# A helical minibinder against a bacterial rhodanese domain

The target was a bacterial rhodanese domain-containing protein, or possibly a single domain of it.

Target sequence: MVEAAKEEIDNISPTEAARRASEDGALIVDIRDVREMQRDGAIPGAMHAPRGMLEFWVSPDSPYAKEIFGEDREFVLCCAGGMRSALSAKTLQDMGLARISHVETGFGGWKADDMPIETYEEWKANRAR

Starting binder sequence: SERLRLARRARRILEEARRKGFSKELQIAIAVLEELVRQTEDPEELARFQRIVADLSHHVYNH

Modelled complex:
Amino acid sequence: MVEAAKEEIDNISPTEAARRASEDGALIVDIRDVREMQRDGAIPGAMHAPRGMLEFWVSPDSPYAKEIFGEDREFVLCCAGGMRSALSAKTLQDMGLARISHVETGFGGWKADDMPIETYEEWKANRAR
Amino acid sequence: SERLRLARRARRILEEARRKGFSKELQIAIAVLEELVRQTEDPEELARFQRIVADLSHHVYNH
Repeated sequence: MVEAAKEEIDNISPTEAARRASEDGALIVDIRDVREMQRDGAIPGAMHAPRGMLEFWVSPDSPYAKEIFGEDREFVLCCAGGMRSALSAKTLQDMGLARISHVETGFGGWKADDMPIETYEEWKANRAR
Repeated sequence: SERLRLARRARRILEEARRKGFSKELQIAIAVLEELVRQTEDPEELARFQRIVADLSHHVYNH
């Protein structure tokens, strides 16, 4: 299931995800549980949309629909290891989002590649701005 | 179990949404939720799913 999903989606590295966010207007969406962010930190500038809620935020007729998912931009999903985000990326494509990708190695790969990380508190404070 | 009962509620909501002709997108989202409920062993995640199921029940059954 994960392998089949990965064949149909855009799998990108942490470095490429960061480049698309900084240069191309992509939005990184962290789909982890909030406690994972609290424990391990967060990607600067990322939106938080845990799996199970994200699908309802994307669905325009759900009671949770969020207008940000109607914007003409790429959404780059990220979970801890790349498995959850691969499945979610395929699902969102099936729901009609045109530009979806995911961080193939997840937040674990993000850390391993020495990419920028905020503590949860820093991330939360920076989002409020 | 609580997890199985919640999953059955989500399935019933999905069946009602299909019967009433709710969008394909919402139906996919409910199906994903059912699967996540069946898989989760995390009580905090389960509590979040319980809240979503309650909101969906209100949304779908009131129409």

All structures and binding outcomes described here were computed, not measured.

The 63-residue binder met the target mainly through its second and third helices. In the middle of the site lay the target's Phe56, with Met53 and Glu55 nearby. Around them were a loop running from Ser59 to Tyr64, a helix bearing Met95, and a charged edge formed by Asp33, Arg35 and Arg51. Each design was made from, and compared with, the baseline: the best design up to that point, initially the starting sequence.

## The second helix and the surface from Phe56 to Met95

Glu25→Asp left predicted binding essentially unchanged, and the baseline was retained. Near the start of the binder's second helix, glutamate had rested against target Met95. The shorter aspartate kept both the charge and that contact, and also touched target Ser59. Small gains and losses elsewhere brought no net advantage.

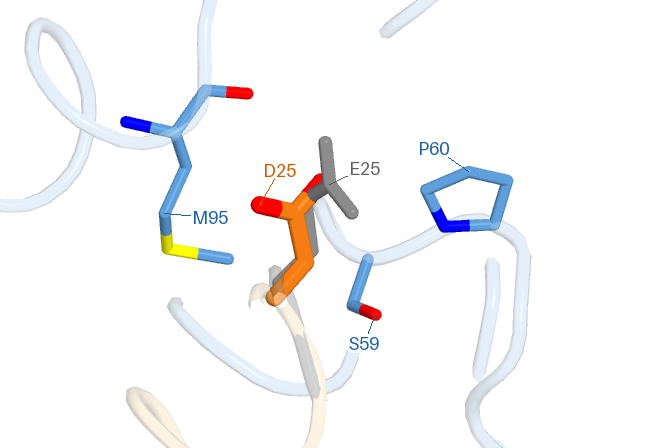
Binder Glu25→Asp beside target Ser59, Pro60 and Met95, with the old side chain in gray, the new one in orange and target residues in blue. Each close-up shows one of several predicted models, with close polar atoms joined by dashes; a bond that most other predictions lack is treated as absent in the text.

With Leu26→Asn, the modelled interaction became much weaker. The leucine had nestled against target Phe56, Asp61 and Ser62 while its backbone hydrogen-bonded to Ser59, whereas the variant could not be placed reliably on the target. Asparagine is similar in size but polar, which suggested that this position needed a nonpolar surface.

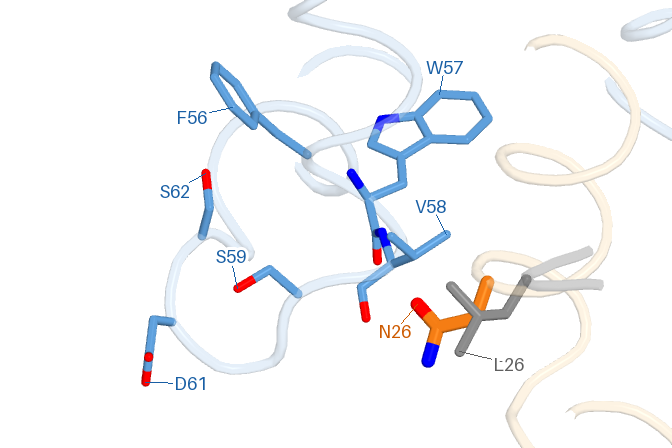
Binder Leu26→Asn with target Phe56, Ser59, Asp61 and Ser62.

The pair Ala29→Met and Glu44→Asp made predicted binding much weaker, leaving no well-defined complex. Binder Ala29 had sat against target Glu55 and Phe56, where a long methionine may not have fitted. Binder Glu44, on the third helix, had touched target Arg35, however, and the two effects could not be separated.

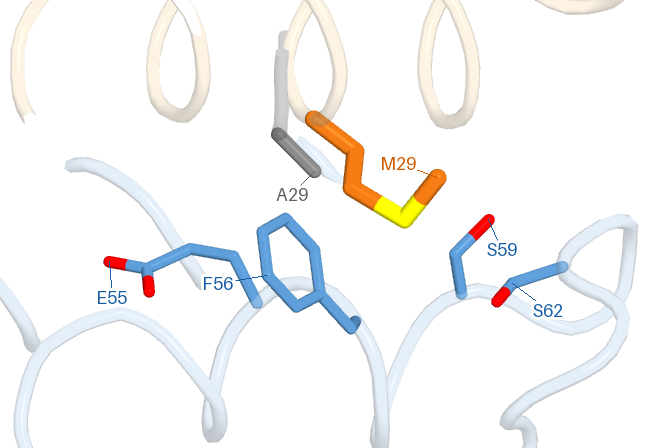
Binder Ala29→Met with target Glu55, Phe56, Ser59 and Ser62.

Combining Leu26→Ser with Ile28→Tyr greatly weakened the modelled interaction, and the binder's placement became uncertain. Serine offered little to replace leucine's packing against target Phe56, while tyrosine introduced a large ring where isoleucine had met target Met95. Either could have been responsible.

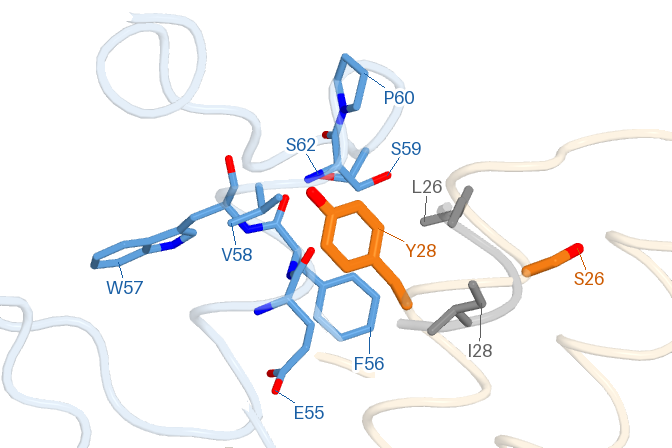
Binder Leu26→Ser and Ile28→Tyr, overlaid on the baseline pose, with target Glu55, Phe56, Ser59 and Ser62.

Glu25→Asn made no appreciable difference to predicted binding and was not carried forward. Asparagine stayed against target Met95 and hydrogen-bonded to its backbone. Its own backbone bonded to target Ser59, while binder Leu26 lost the equivalent bond. A negative charge at position 25 thus appeared dispensable.

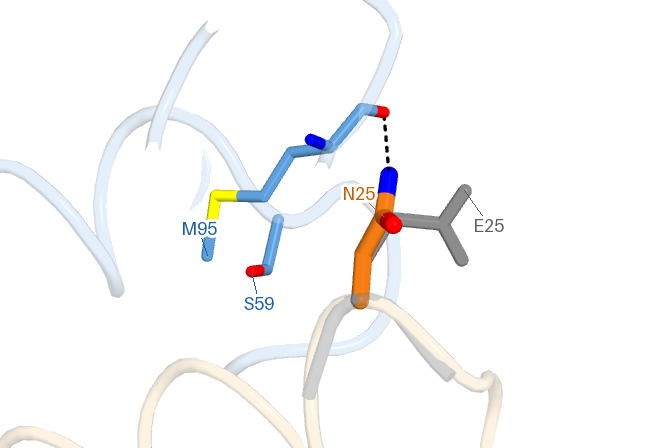
Binder Glu25→Asn with target Ser59 and Met95.

Predicted binding was weaker after Ile28→Thr, and no dependable bound arrangement emerged. Isoleucine had supplied a hydrocarbon surface for target Met95. Threonine branches at the same carbon but is smaller and carries a hydroxyl, so it probably covered the methionine less well.

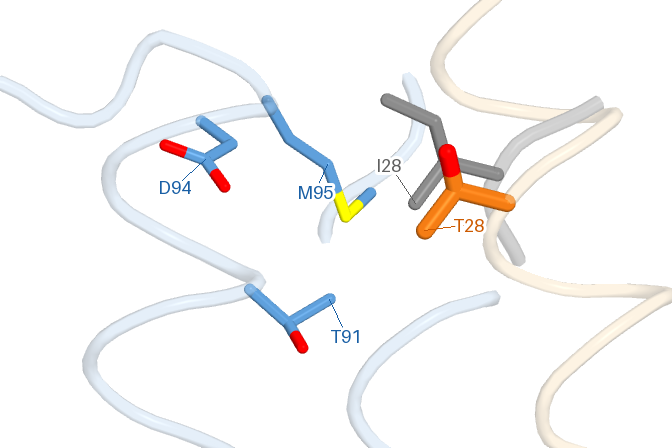
Binder Ile28→Thr with target Thr91, Asp94 and Met95.

## The hydrophobic centre

Ile52→Trp, on the third helix, gave a much weaker modelled interaction. Isoleucine had lain against target Met53 and Phe56, among several other binder side chains surrounding the phenyl ring. The variant found no clear placement, plausibly because a broad, rigid indole could not fit into that cluster.

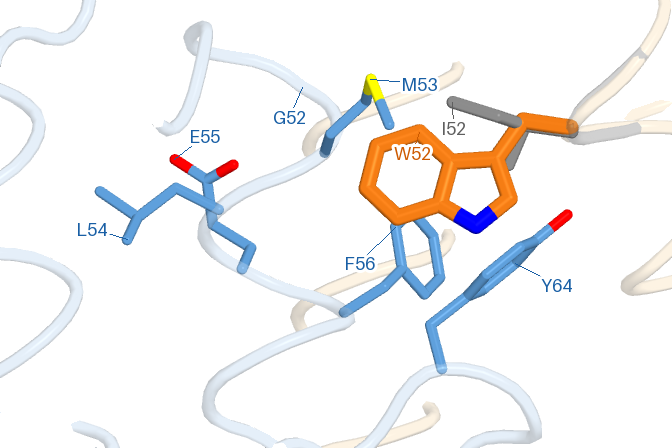
Binder Ile52→Trp, overlaid on the baseline pose, with target Met53, Phe56 and Tyr64.

Ile30→Leu, on the second helix, gave much stronger predicted binding, and this design became the baseline. Both isomers touched target Phe56, so the local contacts did not explain the size of the gain. Moving the branch farther from the backbone may have improved the fit, and leucine also generally favors helices more than isoleucine does.

Contacts shifted elsewhere too. Target Arg51 gained a hydrogen bond from binder Gln39 and a salt bridge from binder Glu45, while binder Arg48 lost its contacts with target Asp33 and Met53. The Glu45 bridge had also appeared with Glu25→Asp, to no benefit, so it was unlikely to be the whole explanation.

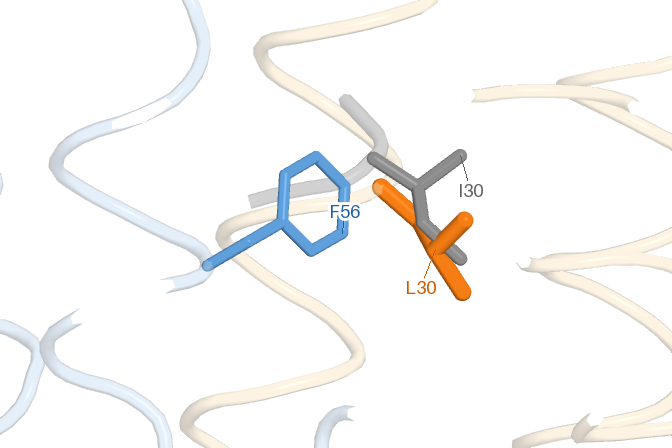
Binder Ile30→Leu with target Phe56.

## The charged edge and the flanks of Phe56

When Glu45→Gln was combined with Arg51→Val in the binder's third helix, the modelled interaction weakened sharply. Glu45 had formed the salt bridge to the target's Arg51, whereas the binder's own Arg51 had only grazed target Tyr64. The binder now sat differently, with Gln45 hydrogen-bonded to target Asp61 and Val51 lacking a consistent partner. Loss of the charge pair may have let it shift, although neither substitution was tested alone.

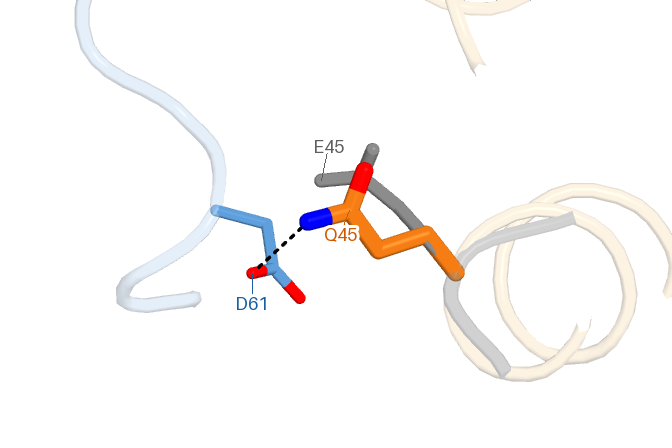
Binder Glu45→Gln with target Asp61, the baseline binder overlaid on the variant's pose.

Leu26→Tyr together with Ile52→Trp produced much weaker predicted binding and no settled complex. Two aliphatic neighbours of target Phe56 had been exchanged for large aromatics, probably crowding it. The tryptophan had already been damaging alone, so this design said little about the tyrosine.

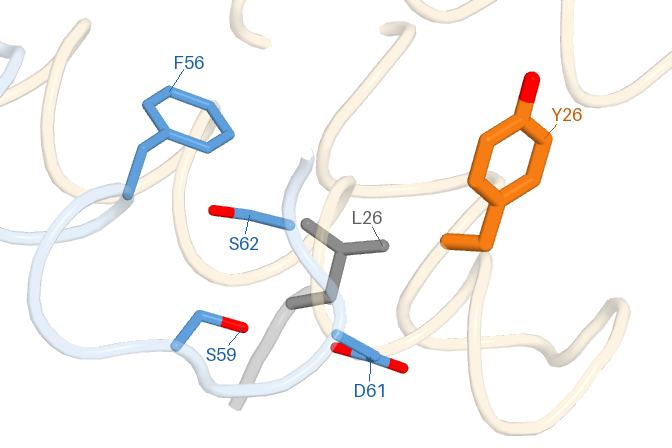
Binder Leu26→Tyr, overlaid on the baseline pose, with target Phe56, Ser59, Asp61 and Ser62.

Leu36→Asp and Arg48→Ala together weakened the modelled interaction. Like the leucine, binder Asp36 lay against target Arg51, and it added a salt bridge, but it also brought a negative charge close to target Glu55. Alanine at position 48 gave up arginine's packing against target Pro50 and its hydrogen bond to the backbone of target Arg51. The new charge pair apparently could not offset these costs.

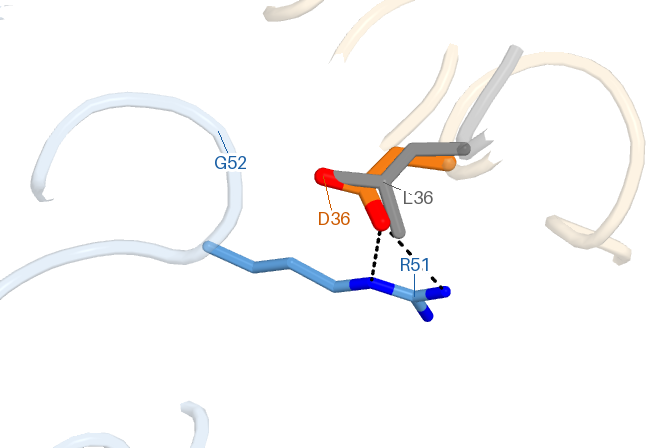
Binder Leu36→Asp with target Arg51 and Gly52.

For the design carrying Glu45→Trp and His59→Trp, predicted binding was much weaker, with no reliable bound geometry. Binder Glu45 had paired with target Arg51, and binder His59 had touched target Pro63 while hydrogen-bonding to the backbone of target Asp61. The bulky rings may have disrupted polar contacts on either side of the site.

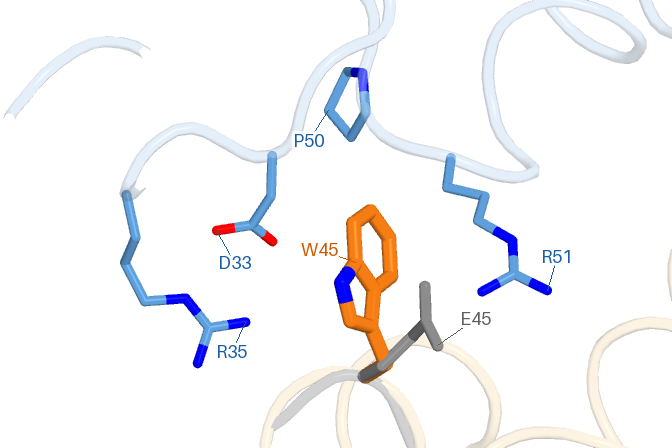
Binder Glu45→Trp, overlaid on the baseline pose, with target Asp33, Arg35, Pro50 and Arg51.

Leu33→Phe with Leu56→Arg left the modelled interaction far weaker and the binder's position unresolved. Both leucines had contacted target Phe56, and Leu56 had also reached target Pro63 and Tyr64. Extra bulk at one position and a charge in nonpolar surroundings at the other were both plausible causes.

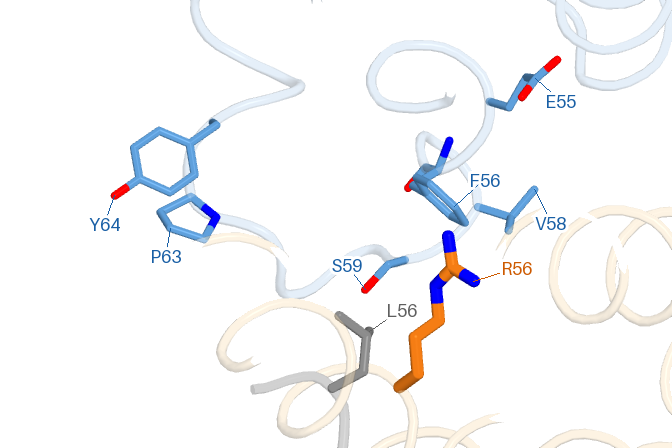
Binder Leu56→Arg with target Phe56, Pro63 and Tyr64.

## The Ser59–Tyr64 loop and its surroundings

Pairing Leu26→Phe with Arg48→Gln made predicted binding much weaker. The first substitution enlarged the side chain lying between target Phe56 and the loop, and the second shortened and neutralized the one that had reached target Pro50 and Arg51. No trustworthy structure emerged to show which contacts survived.

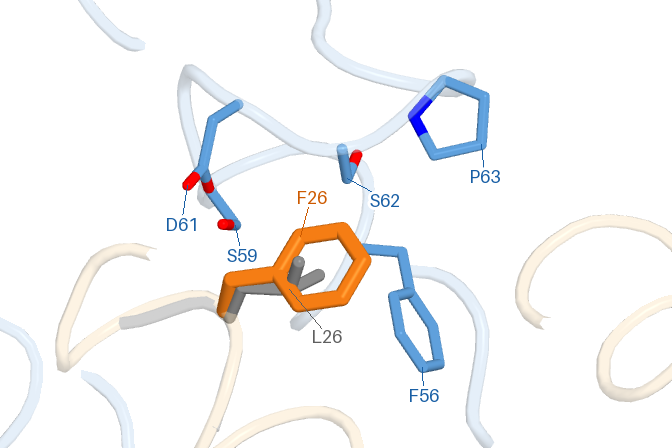
Binder Leu26→Phe, overlaid on the baseline pose, with target Phe56, Ser59, Asp61, Ser62 and Pro63.

After Leu26→Ser and Asp42→Arg, the modelled interaction was much weaker and the complex poorly defined. Serine removed most of the nonpolar side chain at position 26. Binder Asp42, in a loop, had formed a salt bridge with target Arg35 while lying near target Asp33, so reversing its charge could have exchanged one repulsion for another. Its share of the loss remained unknown.

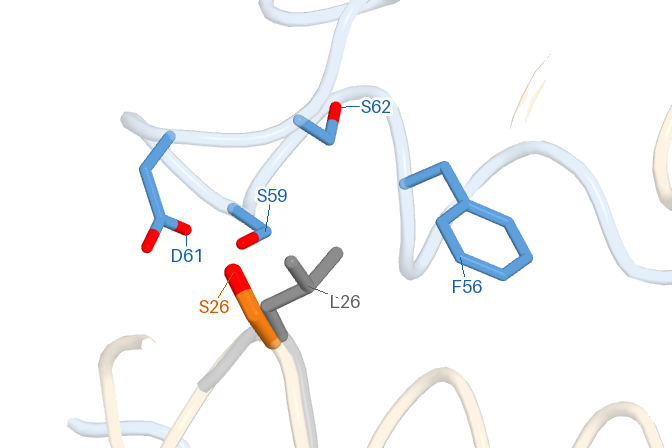
Binder Leu26→Ser, overlaid on the baseline pose, with target Phe56, Ser59, Asp61 and Ser62.

Leu26→Phe on its own greatly weakened predicted binding and left no convincing placement. It was therefore sufficient to explain the earlier result with Arg48→Gln. Taken with Leu26→Asn, it suggested that the space by target Phe56, Asp61 and Ser62 selected for leucine's size and shape as well as its hydrophobicity.

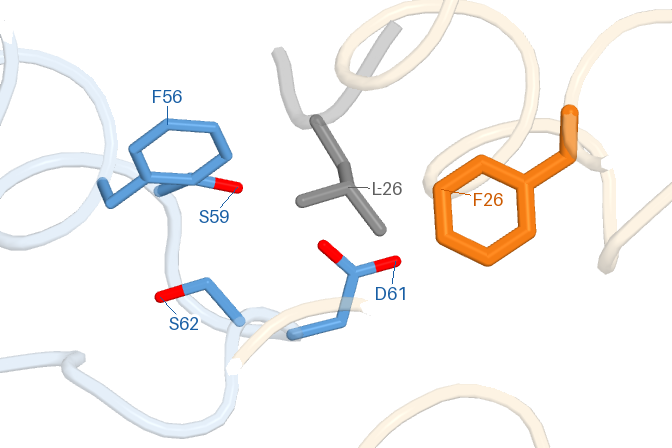
Binder Leu26→Phe, overlaid on the baseline pose, with target Phe56, Ser59, Asp61 and Ser62.

Glu25→Arg together with Ile52→Met strengthened the modelled interaction, and both joined Leu30 in the baseline. Arginine kept glutamate's packing against target Ser59 and Met95, and added hydrogen bonds to the backbones of target Val58 and Met95 and a backbone hydrogen bond with Ser59. Its long, donor-rich side chain seemed suited to reaching exposed carbonyls.

Binder Met52 retained the contacts with target Met53 and Phe56, perhaps flexing into a space that tryptophan could not use. Elsewhere, binder Phe22 came against target Asp61. The gain could not be assigned to either substitution alone.

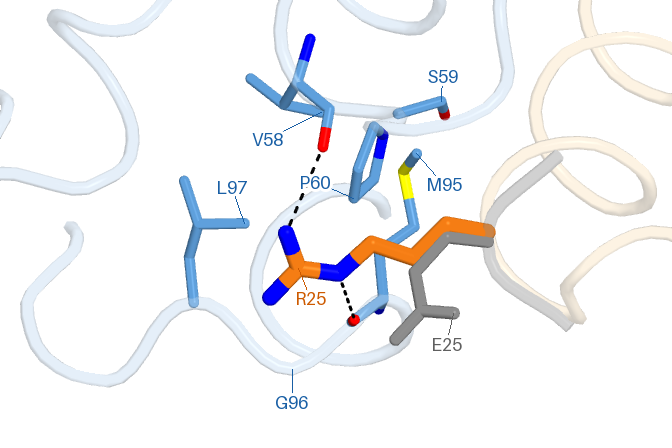
Binder Glu25→Arg with target Val58, Ser59, Met95 and Leu97.

With Leu4→Glu and Asp55→Val, predicted binding was stronger, and both were kept. Binder position 4, in the first helix, had no persistent target contact before or after. At binder position 55, valine gave up aspartate's hydrogen bond to target Tyr64 but lay against both that residue and Pro63, while binder Arg25 now also touched target Leu97. A nonpolar side chain may have suited the proline and tyrosine rings better, although an indirect effect of Glu4 could not be excluded.

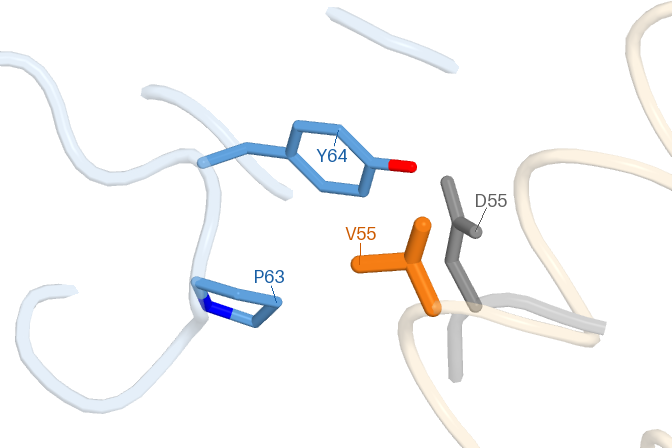
Binder Asp55→Val with target Pro63 and Tyr64.

## The interface as a whole

The best design of the series carried Leu4→Glu, Glu25→Arg, Ile30→Leu, Ile52→Met and Asp55→Val. Its predicted binding was much stronger than that of the starting design, and its interface was modelled with confidence.

Final binder sequence: SERERLARRARRILEEARRKGFSKRLQIALAVLEELVRQTEDPEELARFQRMVAVLSHHVYNH

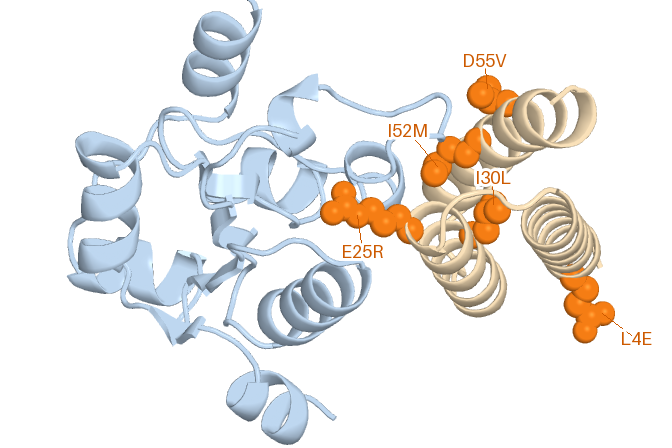
The final complex, with the target in pale blue, the binder in pale orange and the side chains that differ from the start as orange spheres.

The predictions favored a close-fitting, nonaromatic hydrophobic cradle around target Phe56, built from binder Leu26, Ala29, Leu30, Leu33, Met52 and Leu56. Single substitutions gave the firmest evidence: leucine was preferred to asparagine or phenylalanine at 26 and to isoleucine at 30, while isoleucine was preferred to tryptophan at 52 and, against target Met95, to threonine at 28.

At the rim, the evidence came mostly from paired substitutions and was less certain. The favored binder had arginine at 25 to hydrogen-bond with the target backbone, valine at 55 against target Pro63 and Tyr64, and histidine at 59 along the same loop. It surrounded target Arg51 with the nonpolar Leu36, the acidic Glu45 and the hydrogen-bonding Gln39 and Arg48.

The predictions argued against bulky aromatics or polar groups in the cradle, and against giving up established contacts for a salt bridge beside a like charge. Around target Phe56, side-chain shape appeared to count for more than added hydrophobic bulk.